Designing a minibinder against a nitrite reductase from Cytophagales

What would you place against a tyrosine that stands in a short helix beside an exposed strand? That tyrosine is the most distinctive residue of this site on the target, a nitrite reductase (the sequence may be one domain of it). The binder is a 77-residue minibinder.

Target sequence: MSKKYTLGANREGAINLLPDGIIKLVQVGSTKVCLVRMAEAVYAFQHLCPHQAASLYEGKVNGMGQVICPLHHYRFDMKTGDVMSGTCPDLKTFPAKLTEEGIVIYI
Starting binder sequence: SRIERKIKRIGELYDYVEGKGKMEYVAKGDSARLAVNSSKGHYGFLAQAETPEEFEEALDEVIAELERKKREKEAAQ

Here is the predicted structure of the unmutated complex.
Amino acid sequence: MSKKYTLGANREGAINLLPDGIIKLVQVGSTKVCLVRMAEAVYAFQHLCPHQAASLYEGKVNGMGQVICPLHHYRFDMKTGDVMSGTCPDLKTFPAKLTEEGIVIYI
Amino acid sequence: SRIERKIKRIGELYDYVEGKGKMEYVAKGDSARLAVNSSKGHYGFLAQAETPEEFEEALDEVIAELERKKREKEAAQ
């Protein structure tokens, strides 16, 4: 069962906490989650790459909405979690969206 | 209050470990949340709960992780 979390005090605060195209690792309780904002879209996904557990926040995001693992450059769709290059398990993602209250994440 | 002191402690720890951060704190009735992050830091923290007791526990979890990072930084010096 997921819980609702809100990052930031409001929309503008949340945008300032999560600059466009930057991967941030955020600790929420005992869980660590990567967050990426691309314009109005927000993506949340697991910290460690499914391939060999590299830290995804040290990777990069491209203009196609994919996160690129820093170790072997596996690409994952940040919306669906689908592996786009390479052979490994899909990326676990969490629902997230930008709202007037801040960035809402269900973990 | 204990909660206010812990929030201040988190800010000090975060600035030491991750560099100058920005905190956003919201309290509505019994519910509260605190986010701390920086434009150049690698890590952010979110403490959120529906009661003051649970919120203080969430703040303690953030403090514990920041204290751990502080020890790691000092050991590398």

The tyrosine is the target's Tyr57. In the starting design, the binder's Tyr43 packs on it and hydrogen-bonds to it, and the binder's His42 packs on it too. Next to it runs the target strand Ile23 to Gly29, where the binder's Gly44 and Leu46 pair backbone to backbone with Leu25 and Gln27. Further along, the binder's Glu24 and Arg33 reach the backbone around the target's Thr6, Gly8 and Ala9. Every structure here is a computed model, and whether a change helps or hurts binding is likewise a computational prediction that no experiment has checked.

1. What happens if four contact residues change at once? The mutations are glutamate 24 to histidine, arginine 33 to leucine, tyrosine 43 to phenylalanine and glutamate 65 to tyrosine. Glu24 bonds to the backbone of the target's Ala9, Arg33 to that of Thr6, Gly8 and Glu101, Tyr43 holds Tyr57, and Glu65 forms a salt bridge with Lys32. The set is predicted to be strongly deleterious, so the starting design remains the current lead. The model finds no reliable placement for this binder, so there are no new contacts to read. Leucine cannot replace arginine's hydrogen bonds, which may contribute, but the four mutations can't be separated.

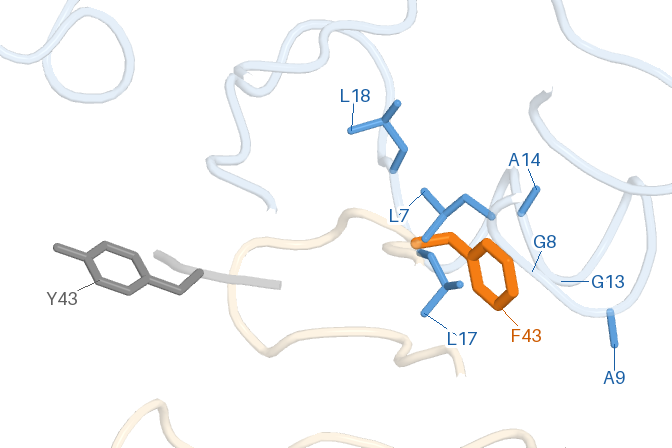
Tyrosine 43 to phenylalanine laid onto the earlier design's pose, old side chain gray, new one orange, and target residues blue, including Leu7, Gly8, Ala9 and Leu17. Only one of the repeated predictions is pictured each time, with dashes for its possible hydrogen bonds; a bond that most other predictions lack is treated as absent in the text.

2. Can a strand that touches the target mostly through its backbone use a larger side chain? The mutations are glycine 41 to serine, glycine 44 to isoleucine, alanine 64 to glutamate and lysine 73 to arginine. Gly41 offers a backbone hydrogen bond to the target's Lys24, and Gly44 pairs with Leu25 and Gln27; residues 64 and 73 have no steady contact. Predicted affinity is much higher, and all four mutations carry forward into the current lead. Ile44 now packs on Gln27, Ser41 only grazes its neighbors, and 64 and 73 still touch nothing steadily. The whole pose shifts. Isoleucine's added nonpolar surface is a likely help, though no single mutation can claim the gain.

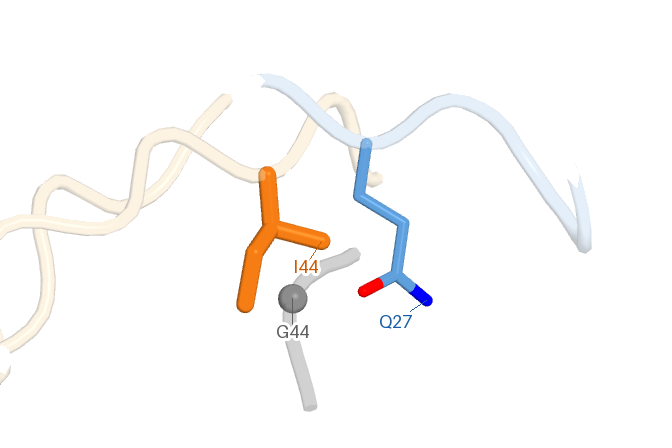
Glycine 44 to isoleucine, with the old binder laid onto the new pose, beside the target's Gln27.

3. Would a big aromatic ring serve better than a small polar group beside a lysine? The mutation is asparagine 37 to tryptophan. Asn37 packs on the target's Leu17 and hydrogen-bonds to Lys24. The change is predicted to destabilize the complex severely, and the current lead stays. Trp37 still packs on Leu17, but the bond to Lys24 is gone. Losing that polar partner for a charged residue is a plausible reason.

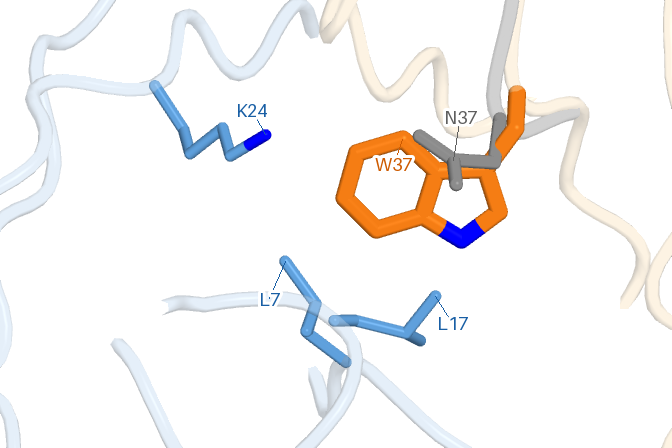
Asparagine 37 to tryptophan, with the target's Leu7, Leu17 and Lys24.

4. If tyrosine works at 43, would a larger aromatic work better? The mutation is tyrosine 43 to tryptophan. In the current lead, Tyr43 packs on the target's Leu7, Leu17 and Lys24 and pairs by backbone with Leu25 and Gln27. This design is predicted to bind far more weakly and is set aside. Yet Trp43 keeps all those contacts and adds Ala14, Val26 and Leu35. Phe45 does lose its packing on Thr6 and Val26, but the contacts don't really explain so large a fall; tryptophan's extra bulk is only a suspect.

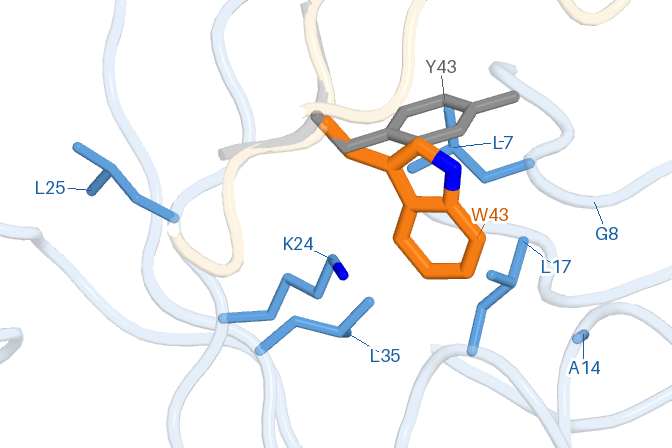
Tyrosine 43 to tryptophan, with target residues including Leu7, Ala14, Leu17, Lys24 and Leu35.

5. Does it matter which positive residue sits at 33? The mutation is arginine 33 to lysine. Arg33 hydrogen-bonds to the backbone of the target's Thr6 and Gly8 and packs on Thr6. The swap is predicted to be neutral, so the current lead keeps its arginine. Lys33 retains both hydrogen bonds and gives up the packing, while the binder's Glu24 loses its bond to Ala9's backbone. The shared positive charge and hydrogen-bonding ability probably account for the tolerance.

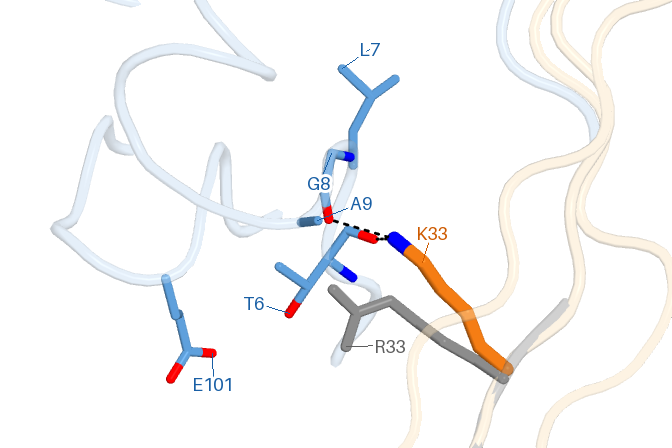
Arginine 33 to lysine, near the target's Thr6, Gly8, Ala9 and Glu101.

6. Could the binder do without an acid at 24 and a ring at 45? The mutations are glutamate 24 to arginine and phenylalanine 45 to isoleucine. Glu24 bonds to the backbone of the target's Gly8 and Ala9; Phe45 packs on Tyr5, Thr6, Leu7, Val26 and Val28. The pair is predicted to be deleterious, and neither mutation is kept. Arg24 makes no steady contact, and Ile45 holds only Tyr5 and Val28, plus its backbone pairing with Gln27. Less packing from a smaller, ringless side chain may be part of the cost, but the two effects are entangled.

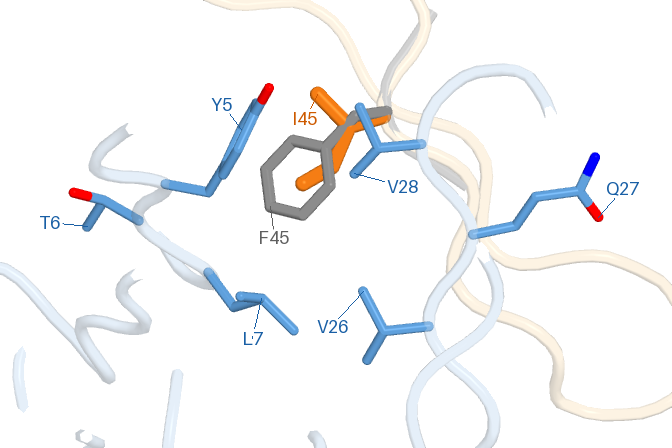
Phenylalanine 45 to isoleucine, with the target's Tyr5, Thr6, Leu7, Val26 and Val28.

7. Might tryptophan 43 fare better with a different partner at 24? The mutations are glutamate 24 to asparagine and tyrosine 43 to tryptophan. Glu24 still bonds to the backbone of Gly8 and Ala9, and Tyr43 still packs on Leu7, Leu17 and Lys24. Predicted affinity is far lower, and the current lead stands. Asn24 makes no steady contact; Trp43 keeps its old contacts and adds Val26, while Asn37 loses both Leu17 and Lys24. Since tryptophan 43 alone is also predicted to be strongly deleterious, it probably contributes here, but asparagine's share is unknown.

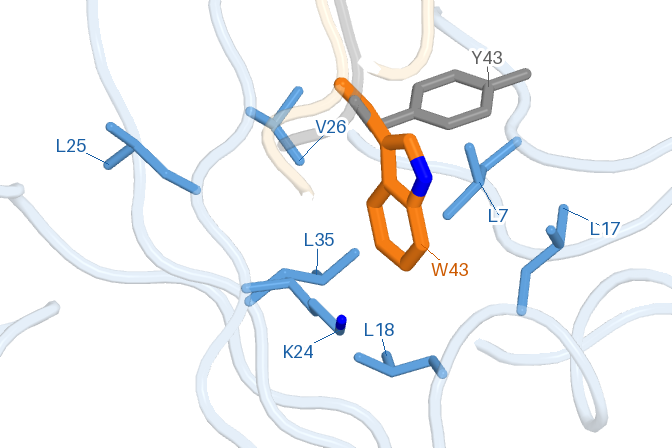
Tyrosine 43 to tryptophan, made alongside a change at 24, with target residues including Leu7, Leu17, Lys24 and Val26.

8. What if the loop residue facing Tyr57 becomes a rigid, nonpolar one? The mutation is histidine 42 to proline. His42 packs on the target's Leu25 and Tyr57. The change is predicted to be beneficial, by a plain margin, and Pro42 joins the current lead. It packs on Leu25, Val26 and Gln27 instead, giving up Tyr57. Nearby, Tyr43 gains a hydrogen bond to Gly8's backbone. Proline's nonpolar surface likely suits Leu25 and Val26.

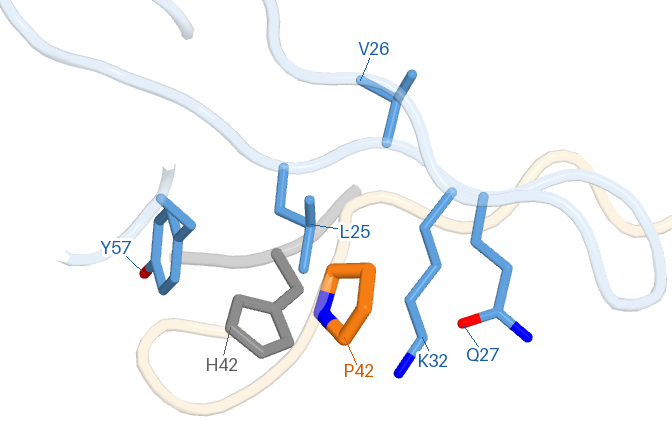
Histidine 42 to proline, with the target's Leu25, Val26, Gln27 and Tyr57.

9. Can two larger aromatic side chains fit at 24 and 45 together? The mutations are glutamate 24 to tryptophan and phenylalanine 45 to tyrosine. Glu24 bonds to the backbone of Gly8 and Ala9 and packs on both; Phe45 packs on the stretch from Tyr5 to Leu7 and on Val26 and Val28. The pair is predicted to destabilize the complex severely, and it is dropped. The model can't settle where the binder sits, so no new contacts can be described. Tryptophan's size at 24 is one possible problem, but nothing here isolates it.

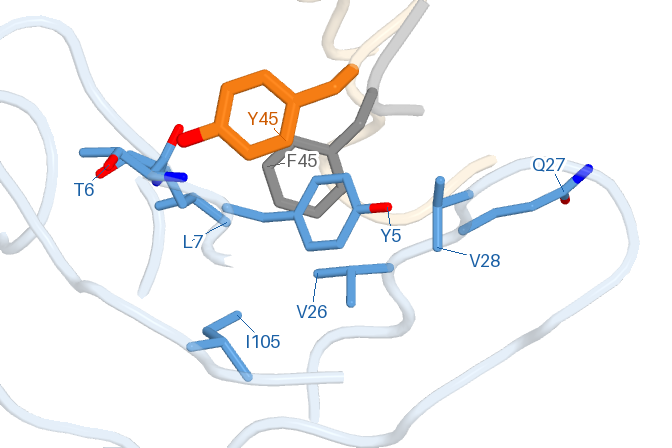
Phenylalanine 45 to tyrosine laid onto the earlier design's pose, with target residues including Tyr5, Leu7, Val26 and Val28.

10. Does 43 need a ring at all? The mutation is tyrosine 43 to isoleucine. Tyr43 packs on Leu7 and Val26, bonds to Gly8's backbone, and pairs with Leu25 and Gln27. This design is predicted to bind far more weakly; the current lead keeps tyrosine. Ile43 retains the backbone pairing but packs only on Lys24, and Pro42 loses Val26 and Gln27. The lost contacts accompany the fall, but the pose also shifts, so the cause stays open.

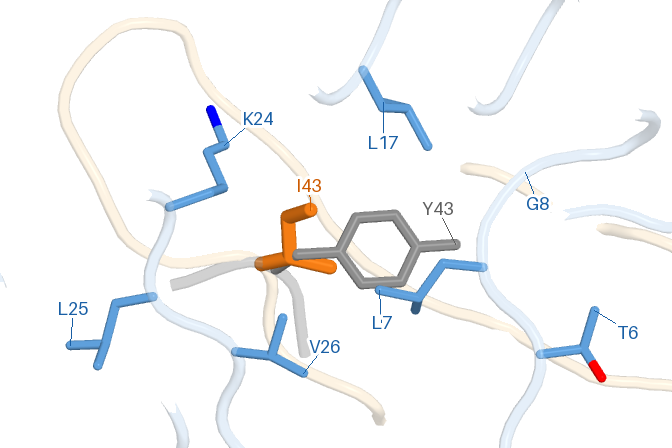
Tyrosine 43 to isoleucine, with target residues including Leu7, Gly8, Lys24 and Val26.

11. How much aromatic surface will the strands accept? The mutations are arginine 33 to tryptophan, proline 42 to aspartate, phenylalanine 45 to tyrosine and glutamine 48 to tyrosine. Arg33 bonds to the backbone of Thr6 and Gly8, Pro42 packs on Leu25, Val26 and Gln27, Phe45 covers Tyr5 to Leu7, and Gln48 bonds to Lys4's backbone and packs on Tyr5. The combination is predicted to be strongly deleterious, and none of it is kept. Again the binder has no dependable placement. A charged aspartate among nonpolar neighbors may hurt, but so may any of the others.

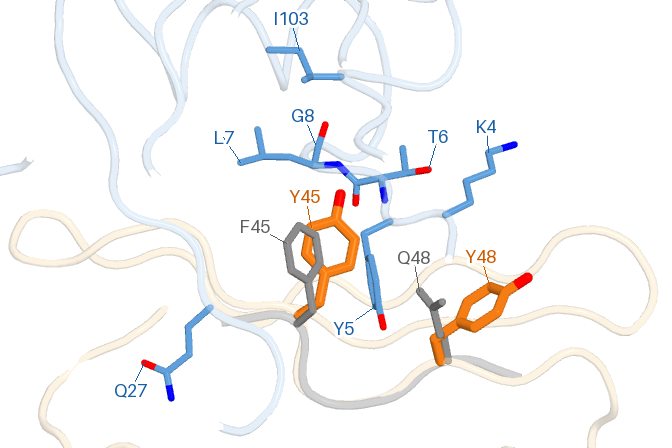
Phenylalanine 45 to tyrosine and glutamine 48 to tyrosine laid onto the earlier design's pose, with target residues including Lys4, Tyr5, Thr6 and Gln27.

12. Could 24 and 43 both become small, nonpolar, branched residues? The mutations are glutamate 24 to isoleucine and tyrosine 43 to valine. Glu24 bonds to the backbone of Gly8 and Ala9, while Tyr43 touches Leu7, Val26 and Gly8 and pairs with Leu25 and Gln27. Predicted affinity is higher, plainly so, and both mutations enter the current lead. Ile24 packs on Gly8, Ala9 and Leu17. Val43 makes only slight contact with Leu25, and the pose shifts: Ser38 and Ser41 gain backbone bonds to Lys24, and Pro42 one to Leu25's backbone. Isoleucine's nonpolar match to Ala9 and Leu17 is a likely benefit, though the pair was never split.

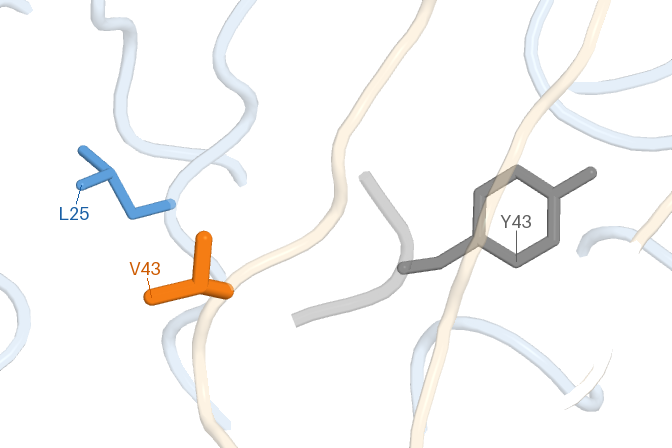
Tyrosine 43 to valine, with the old binder laid onto the new pose, near the target's Leu25.

13. Can neighboring hydrophobic residues be exchanged for others? The mutations are phenylalanine 45 to tryptophan and leucine 46 to isoleucine. Phe45 now packs on Gln27; Leu46 packs on Tyr5, Val26 and Val28 and pairs with Gln27. The swap is predicted to be deleterious, and the current lead is unchanged. Trp45 still packs on Gln27, and Ile46 trades Tyr5 for Leu7 while keeping the rest. These contacts are too similar to explain the decline.

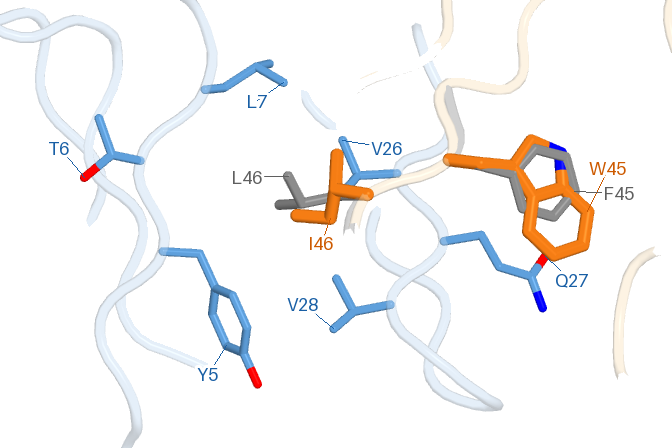
Leucine 46 to isoleucine and phenylalanine 45 to tryptophan, with target residues including Tyr5, Leu7, Val26, Gln27 and Val28.

14. What can one extra carbon do at 43? The mutation is valine 43 to isoleucine. Val43 barely meets Leu25. The result is predicted to bind far more weakly, and valine stays. Ile43 itself gains contacts: packing on Leu7 and backbone pairing with Leu25 and Gln27. But the pose shifts, Ile24 loses Ala9, and Asn37 and Ser38 lose their bonds to Lys24. Those losses may outweigh the local gains.

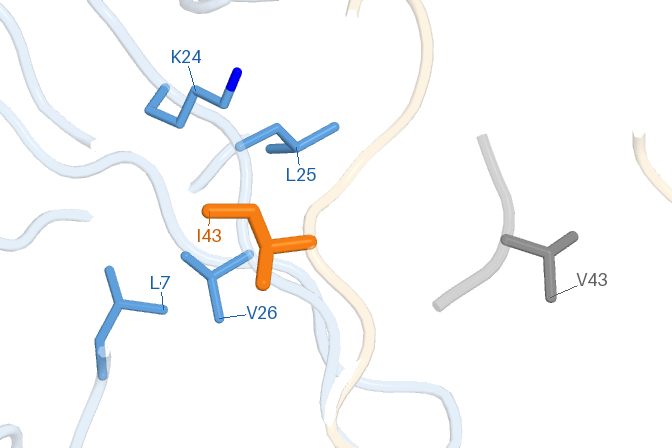
Valine 43 to isoleucine, with the old binder laid onto the new pose, near the target's Leu7, Lys24, Leu25 and Val26.

15. Will the strand tolerate a charge at 46? The mutation is leucine 46 to lysine. Leu46 packs on Tyr5, Val26 and Val28 and pairs with Gln27. The change is predicted to be strongly deleterious, so leucine remains. The model offers no trustworthy placement to inspect. A positive charge is probably a poor match for the two valines.

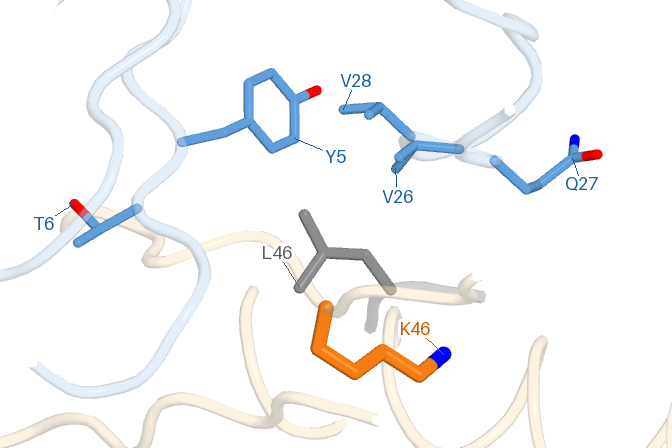
Leucine 46 to lysine, with the target's Tyr5, Thr6, Val26, Gln27 and Val28.

16. What if the interface becomes more polar at several points? The mutations are arginine 33 to lysine, asparagine 37 to arginine, phenylalanine 45 to glutamine and leucine 46 to threonine. Arg33 bonds to the backbone of Thr6 and Gly8, Asn37 holds Leu17 and Lys24, Phe45 packs on Gln27, and Leu46 on Tyr5, Val26 and Val28. Predicted affinity is far lower, and nothing carries forward. Lys33 still bonds to Thr6 and Gly8, Arg37 loses Lys24, Gln45 scarcely meets Gln27, and Thr46 packs only on Val26 despite an added bond to Gln27's backbone. Threonine's smaller nonpolar surface may contribute, but the four can't be ranked.

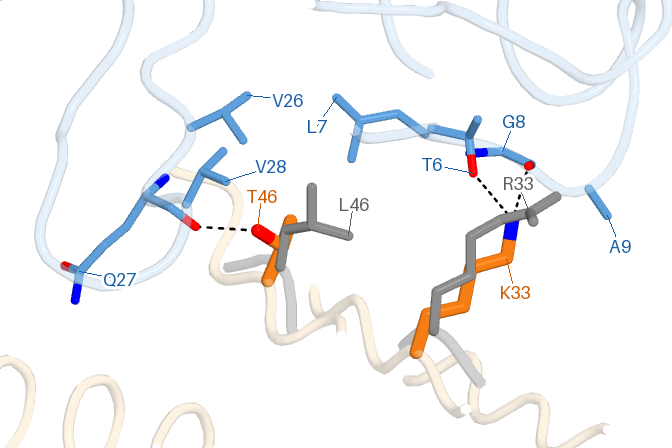
Leucine 46 to threonine and arginine 33 to lysine, with target residues including Thr6, Gly8, Val26, Gln27 and Val28.

So which design is best overall? It is the one that gained isoleucine 24 and valine 43, on top of serine 41, proline 42, isoleucine 44, glutamate 64 and arginine 73. It is predicted to bind much more tightly than the starting design.

Final binder sequence: SRIERKIKRIGELYDYVEGKGKMIYVAKGDSARLAVNSSKSPVIFLAQAETPEEFEEALDEVIEELERKKREREAAQ

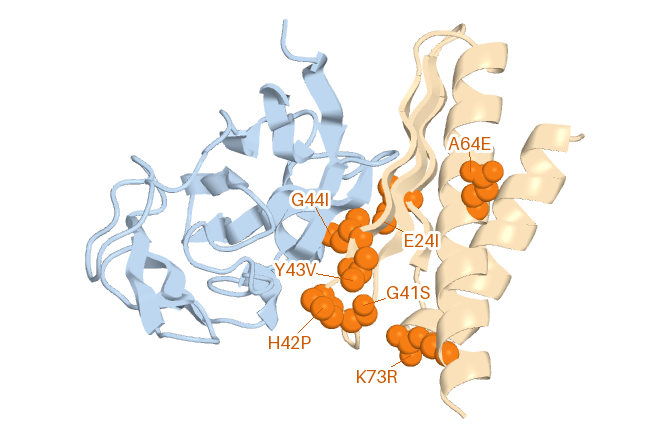
The whole final complex, target pale blue and binder pale orange, with the side chains that differ from the start as orange spheres.

What, then, does this target want from a binder? The predictions favor a strand that pairs with Leu25 and Gln27 and turns nonpolar side chains to the surface around them. At 46, leucine is favored: lysine alone is predicted to be strongly deleterious, and isoleucine and threonine fare poorly in combinations. At 44, isoleucine is favored over glycine, and at 24, isoleucine over glutamate, though each arrived with other mutations. Proline at 42 has clearer support, since it was tested alone against histidine.

Polar contacts still matter. At 37, keep asparagine, which packs on Leu17 and bonds to Lys24; tryptophan alone is predicted to be far worse. At 33, keep a positive side chain that reaches the backbone of Thr6 and Gly8; arginine and lysine look equivalent when swapped alone.

Position 43 asks for the most caution. Valine is favored alongside isoleucine 24, while tryptophan and isoleucine are predicted to be strongly deleterious in the settings tried, even where they add contacts. At 45, every replacement for phenylalanine came in a losing combination, so keeping it is prudent rather than proven. Avoid charge at 46, avoid bulk at 37 and 43, and don't assume that more contacts mean tighter predicted binding.